# Side-chain replacements in a minibinder against a SiaC family protein

The starting design is a 94-residue minibinder that lays its strands across a largely helical surface of its target, a SiaC family regulatory phosphoprotein domain-containing protein from Crocinitomicaceae. Every structure and binding outcome here is a computed prediction, with no laboratory measurement behind it.

Target sequence: MQRLKIDPTASSFFVDLNADTGIFNFQGESRPENAPSFFEPIIAWLITYRNTIEKDKDSHHLKVIFKLDYFNSTSTKYIVDIAKLLKSIDDLPNVNLATEWFYKSIDEDIRDSGNELIDWTGLKIKLIPYD

Starting design: ELRTRPRQISDNITLTLILDDDDDITTFVFTITDDDGDRQTVYFDTDGGVLVLLGDDFYFFDDDDDDDDDVFFDGDIDIELIRQLRRIAEEILA

A model of the two together, with the target as the first chain:
């Protein structure tokens, strides 16, 4: 699958989805003027990825990294959808997916959002403080 | 890099095409809005995967699995609508 890489802007995440390494990366801030235009390609990529590996009999080891500084309520809806899609990928019998959610130690709102994501989606997420 | 091209299909259905760097369509995204303003999104990938987002839940359909247990959608998804949307996507690819 072709790697999906989106350069960060002041209003949208850096995104790096690499099927060859199994490392998916989301970093920065999100308050895009057109949230569907930003997030729908990301969700579509993950759907295509899921369909591809579901048919593959090899084992897949995936690591998903969230290091988000800020996201608005519209972005939260899409992040929840992404996490549900990741849960469905991790539920595949040939997949082992590890999700890491980095948050600045002082940022209780980002930490709490990570905990809520676990509760809402069932995705296993390791919350990692940093300074 | 993936790009999007939105189009209005009908009063309540919008199609967004997702294109790769070679301008090949990789995904069709249908957004369906009901009379109350509630939205459903149907993703068709060109490798035959179908995903329907209903409220907070994802439902997956395989392209080779037409006789499968789609009955899990006991009234919230119009299966004939899904088949119609697939036909629209296939006509655009032809």

At the centre, the binder's Tyr43 rests on the target's Ile43, Ala44 and Ile47, while binder Thr27 meets Ala44 and binder Leu51 meets Ile47. To one side, binder Leu2, Thr4 and Ile18 gather around target Pro41. To the other, binder Phe58 lies against target Asp81 and Lys84, and binder Phe60 against target Arg50 and Leu85.

All replacements are in the binder. Each mutant is made from the best design so far and compared with it.

## Ile18Ala and Phe60Leu

Problem: What happens when hydrophobic side chains on strands 2 and 6 both shrink?

Solution: With Ile18Ala and Phe60Leu, predicted affinity is far lower, and both are dropped. Originally Ile18 touches target Pro41, and Phe60 touches target Arg50 and Leu85, but the mutant cannot be placed reliably. Lost hydrophobic surface is a plausible cause, though this pair cannot show which replacement is responsible.

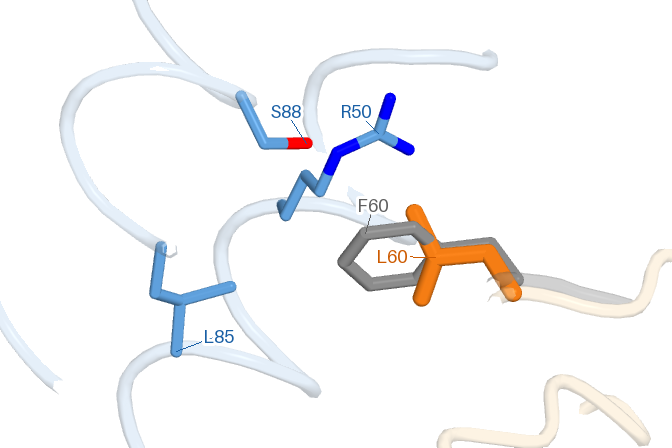
Phe60Leu, with the old side chain in gray, the new one in orange, and target Arg50, Leu85 and Ser88 in blue. Each close-up shows one of several predicted models, with close polar atoms joined by dashes; the text follows the consensus of the predictions, so the two can differ.

## Leu51Arg

Problem: How does a positive charge fare on strand 5?

Solution: Leu51Arg is predicted to bind far worse and is set aside. Leucine makes a nonpolar contact with target Ile47, whereas the arginine mutant has no dependable binding mode. Burying a charge beside isoleucine probably costs too much.

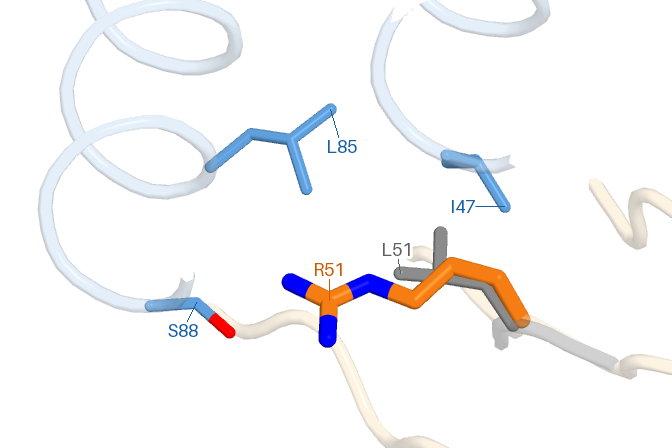
Leu51Arg beside target Ile47, Leu85 and Ser88.

## Gly49His and Asp57Tyr

Problem: What do rings on strand 5 and the following loop change?

Solution: Gly49His with Asp57Tyr comes out behind in the prediction, so neither stays. Gly49 only grazes target Asn51, while histidine lies against it and forms a hydrogen bond. Asp57 brushes target Lys84, while tyrosine finds no lasting partner. Losing a negative charge near that lysine, or losing glycine's flexibility, may outweigh the new bond.

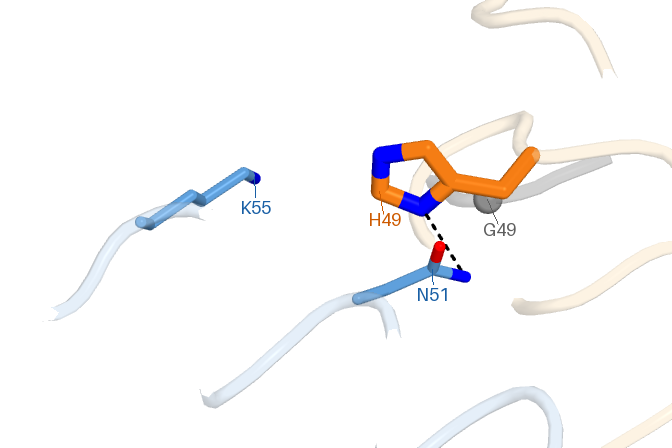
Gly49His with target Asn51 and Lys55.

## Ile18Arg

Problem: What if isoleucine on strand 2 becomes arginine?

Solution: Ile18Arg is predicted to be severely damaging and is discarded. Isoleucine sits against target Pro41, and with arginine no trustworthy complex emerges. A long, charged side chain is probably a poor match for the nonpolar proline ring.

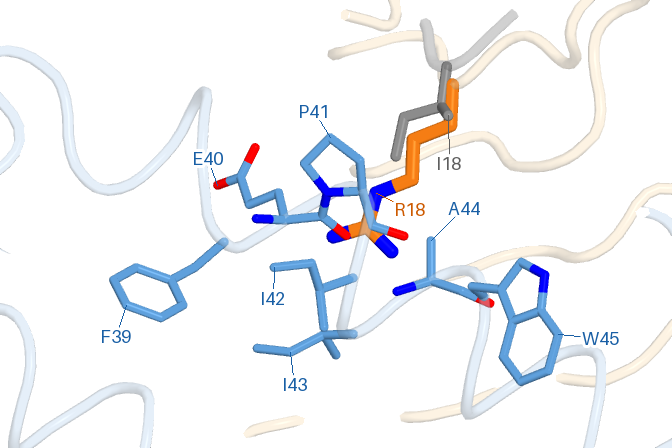
Ile18Arg laid onto the earlier design's pose, near target Glu40, Pro41, Ala44 and Trp45.

## Phe58Leu

Problem: How does leucine compare with phenylalanine at this spot on strand 6?

Solution: Phe58Leu is predicted to bind far better and gives the new best design so far. Phenylalanine contacts target Asp81 and Lys84, while leucine contacts Lys84 and Leu85, exchanging a charged neighbour for a hydrophobic one. Binder Gly55 also gains a backbone hydrogen bond to target Lys84. The smaller side chain may let this edge settle more snugly, even though binder Leu2 and Ile18 loosen from target Trp45 and Pro41, respectively.

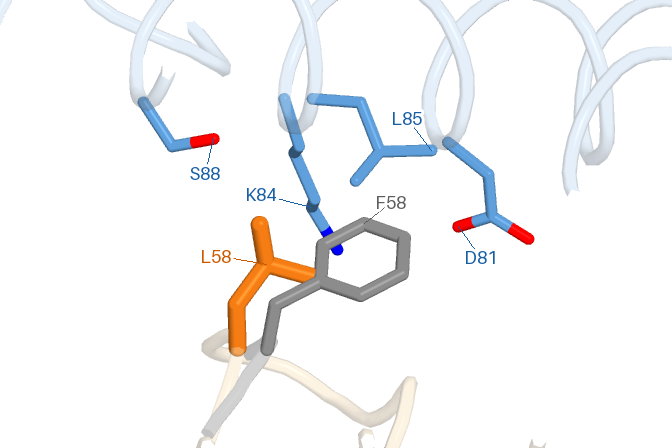
Phe58Leu among target Asp81, Lys84, Leu85 and Ser88.

## Leu2Asp and Thr27Met

Problem: What follows from an acid near the N-terminus and a longer side chain on strand 3?

Solution: Leu2Asp with Thr27Met falls far behind in the prediction and is not kept. Leu2 touches the target's Leu4 and Pro41, and aspartate holds neither. Methionine retains threonine's contact with target Ala44 and reaches Ile47 too, but binder Asp45 loses its hydrogen bond to target Thr48. The missing hydrophobic contact, crowding by methionine, or both could be responsible.

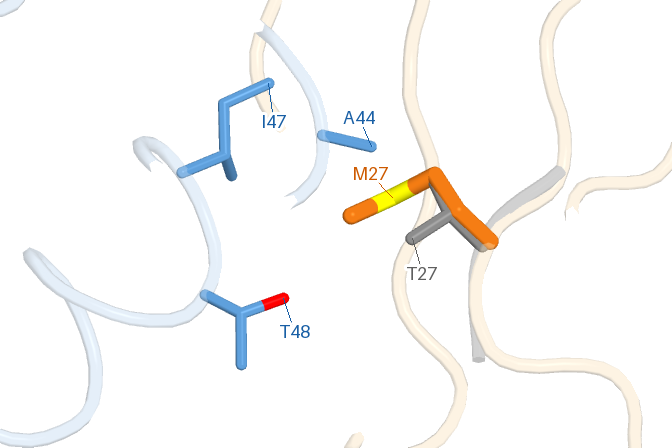
Thr27Met facing target Ala44, Ile47 and Thr48.

## Asp45Phe and Asp56Tyr

Problem: What happens when aspartates on strand 4 and in a loop turn aromatic?

Solution: Predicted affinity is much lower with Asp45Phe and Asp56Tyr, so the aspartates stay. Asp45 hydrogen-bonds to target Thr48 and Asn51, and Asp56 makes a backbone hydrogen bond with target Lys84. The mutant's position on the target is uncertain. Phenylalanine cannot reproduce the side-chain bonds of Asp45, which may contribute, but its effect is not separated from the tyrosine's.

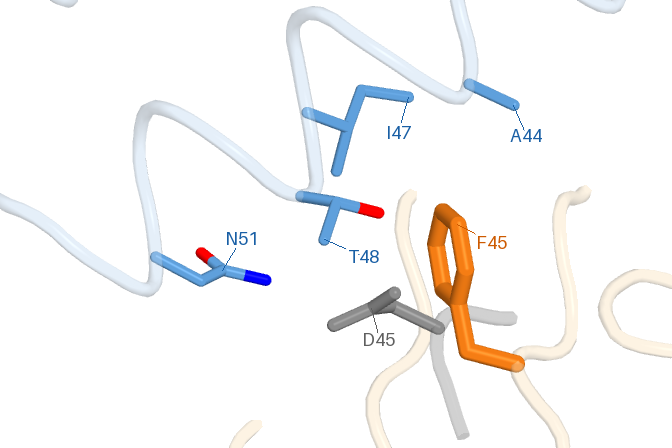
Asp45Phe with target Ala44, Ile47, Thr48 and Asn51.

## Thr4Leu and Asp24Glu

Problem: What comes of lengthening two loop side chains?

Solution: Together, Thr4Leu and Asp24Glu are predicted to be advantageous, and they join Phe58Leu in the best design so far. Thr4 touches target Pro41, yet its leucine replacement has no steady contact, and neither acid at position 24 has one. Elsewhere, binder Phe60 gains target Ser88 and binder Tyr43 loses target Glu40. These contacts do not explain the gain, and neither replacement can be credited alone.

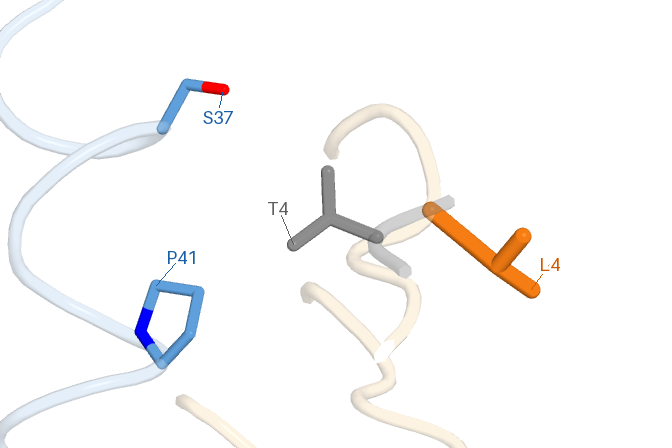
Thr4Leu near target Ser37 and Pro41.

## Val50Phe

Problem: How does strand 5 respond to a ring in place of valine?

Solution: Val50Phe is predicted to bind much worse, and valine is retained. Valine leans on target Asn51, while phenylalanine makes no consistent contact. Binder Leu51 takes over target Ile47 from binder Val52, and binder Leu58 loses target Leu85. The ring seems to shift how the sheet sits, and new contacts elsewhere do not compensate.

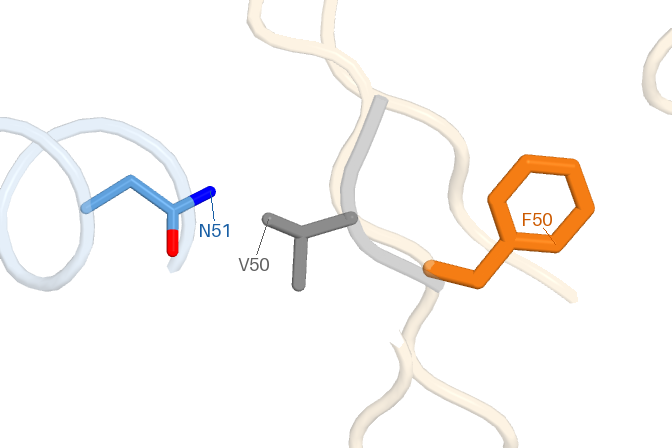
Val50Phe beside target Asn51.

## Phe60Leu

Problem: What does this strand 6 replacement do by itself?

Solution: Phe60Leu alone is predicted to be strongly damaging and is dropped. The ring now lies against target Arg50 and Ser88, and the leucine mutant finds no convincing docking position. Leucine may be too small to bridge those residues. The same exchange is favoured at position 58, so local surroundings matter.

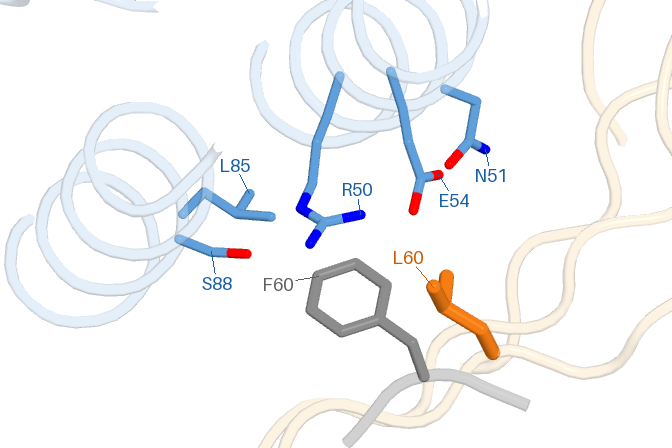
Phe60Leu with target Arg50, Asn51, Glu54, Leu85 and Ser88.

## Asp21Glu and Leu58Asp

Problem: What if a loop acid grows longer and strand 6 gains a charge?

Solution: Asp21Glu with Leu58Asp has far lower predicted affinity, and neither is carried forward. Asp21 by now only skims target Gln2, whereas Leu58 rests on target Leu85. No reliable complex is predicted for the mutant. Aspartate against that leucine is the likelier cause, though it is not tested alone.

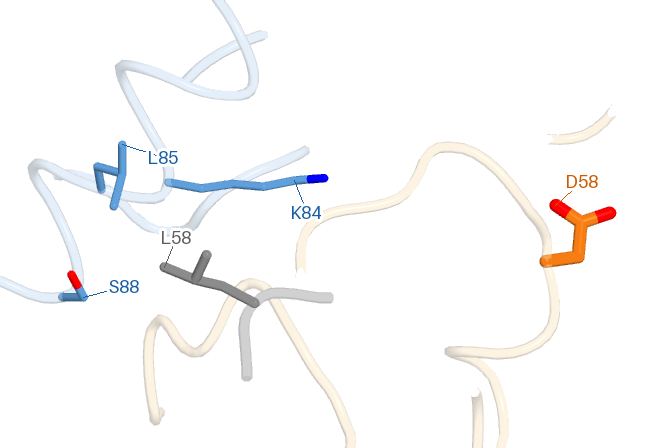
Leu58Asp laid onto the earlier design's pose, with target Lys84, Leu85 and Ser88.

## Phe44Ile

Problem: What does swapping a ring for a branched side chain do on strand 4?

Solution: Phe44Ile comes out far behind in the prediction and is discarded. Phe44 has no stable contact with the target, yet the mutant cannot be docked with confidence. Interface contacts offer no explanation, but the ring may support the binder's own fold.

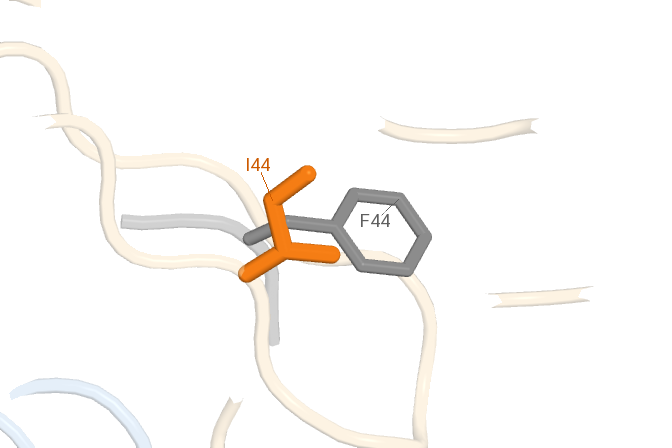
Phe44Ile, with no target residue close enough to be drawn.

## Tyr43Met

Problem: How does methionine compare with the tyrosine of strand 4?

Solution: The Tyr43Met mutant is predicted to bind far worse, so tyrosine remains. Its ring covers target Ile43, Ala44 and Ile47, and with methionine the binding mode becomes uncertain. A thin, flexible chain probably cannot replace that broad, rigid surface.

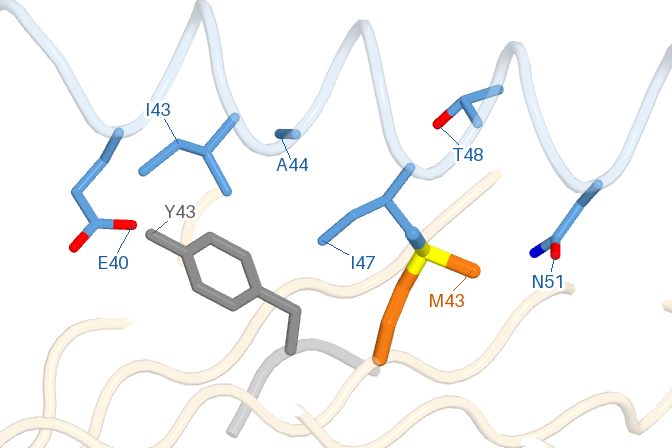
Tyr43Met opposite target residues including Ile43, Ala44 and Ile47.

## Thr27Ile

Problem: What happens when threonine on strand 3 becomes larger and nonpolar?

Solution: Predicted affinity drops sharply with Thr27Ile, which is set aside. Threonine fits against target Ala44, while the isoleucine mutant has no well-defined placement. Space may be tight here, or the hydroxyl may matter. Either reading also fits the earlier mutant containing Thr27Met.

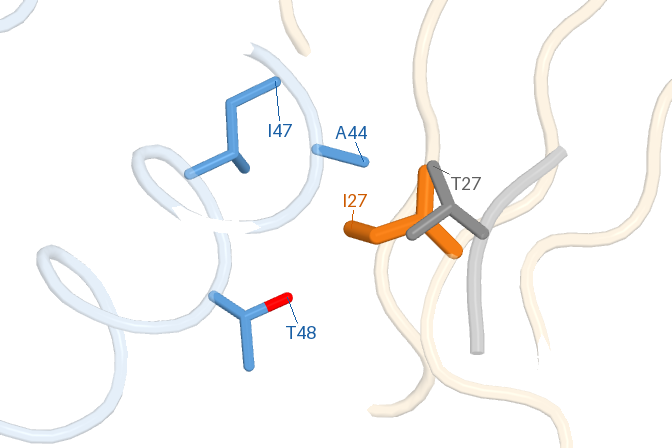
Thr27Ile near target Ala44, Ile47 and Thr48.

## Ile18Lys and Gly55Tyr

Problem: What do a lysine on strand 2 and a tyrosine in a loop bring?

Solution: Ile18Lys with Gly55Tyr is predicted to be highly damaging, and neither is kept. Ile18 lightly brushes target Glu40, Pro41 and Ala44, and the Gly55 backbone hydrogen-bonds to target Lys84. The mutant yields no credible pose. Lysine may share arginine's difficulty at position 18, and tyrosine may distort the loop.

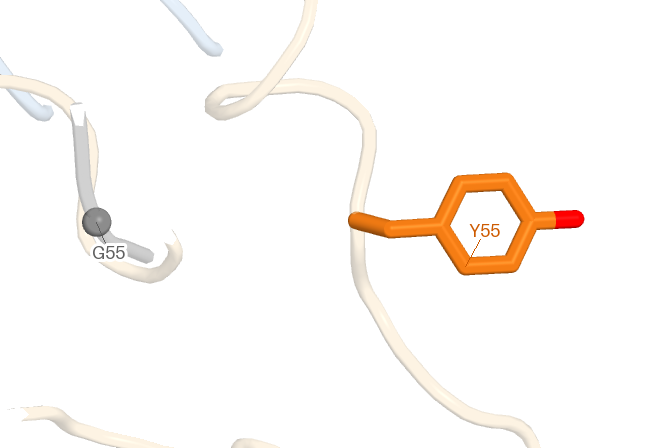
Gly55Tyr laid onto the earlier design's pose, with no target residue near enough to be drawn.

## Leu58Phe

Problem: With the loop replacements in place, what does restoring phenylalanine on strand 6 do?

Solution: Leu58Phe is predicted to bind far worse, so leucine stays. Leucine contacts target Leu85, while the ring reaches Lys84, Leu85 and Ser88. Wider contact need not mean a better fit, and the exchanges in both directions suggest that leucine's shape suits this site.

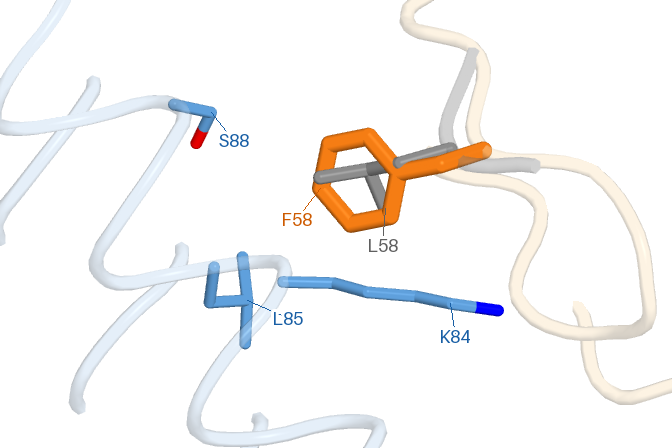
Leu58Phe against target Lys84, Leu85 and Ser88.

## The design with Thr4Leu, Asp24Glu and Phe58Leu

The best design overall carries these three replacements. It is predicted to bind far better than the start, with a confidently modelled interface.

Final design: ELRLRPRQISDNITLTLILDDDDEITTFVFTITDDDGDRQTVYFDTDGGVLVLLGDDLYFFDDDDDDDDDVFFDGDIDIELIRQLRRIAEEILA

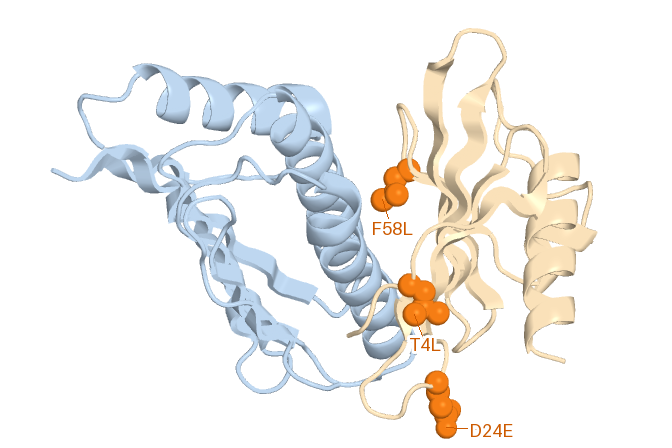
The final complex, with the target in pale blue, the binder in pale orange, and the side chains from Thr4Leu, Asp24Glu and Phe58Leu as orange spheres.

## What this target wants from a binder

The predictions favour a closely fitted, mostly hydrophobic centre, with binder Tyr43 spread over target Ile43, Ala44 and Ile47, and a small Thr27 against Ala44. Nearby, they favour a compact Val50 at target Asn51, an aliphatic Leu58 at target Leu85 and an aromatic Phe60 across target Arg50 and Ser88.

Polar contacts surround this centre. Binder Asp45 hydrogen-bonds to target Thr48 and Asn51, and binder Gly55 and Asp56 make backbone hydrogen bonds with target Lys84. In the final design, binder Arg3 also lies along target Pro36, Ser37 and Pro41 and forms a salt bridge with Glu40. None of these binder positions is tested alone.

The predictions argue against positive charge at binder positions 18 and 51, extra bulk at 27, 50 and 58, and probably an acid at 58. They also favour keeping the binder's rings at 43 and 60, along with Phe44, even though it has no steady contact with the target.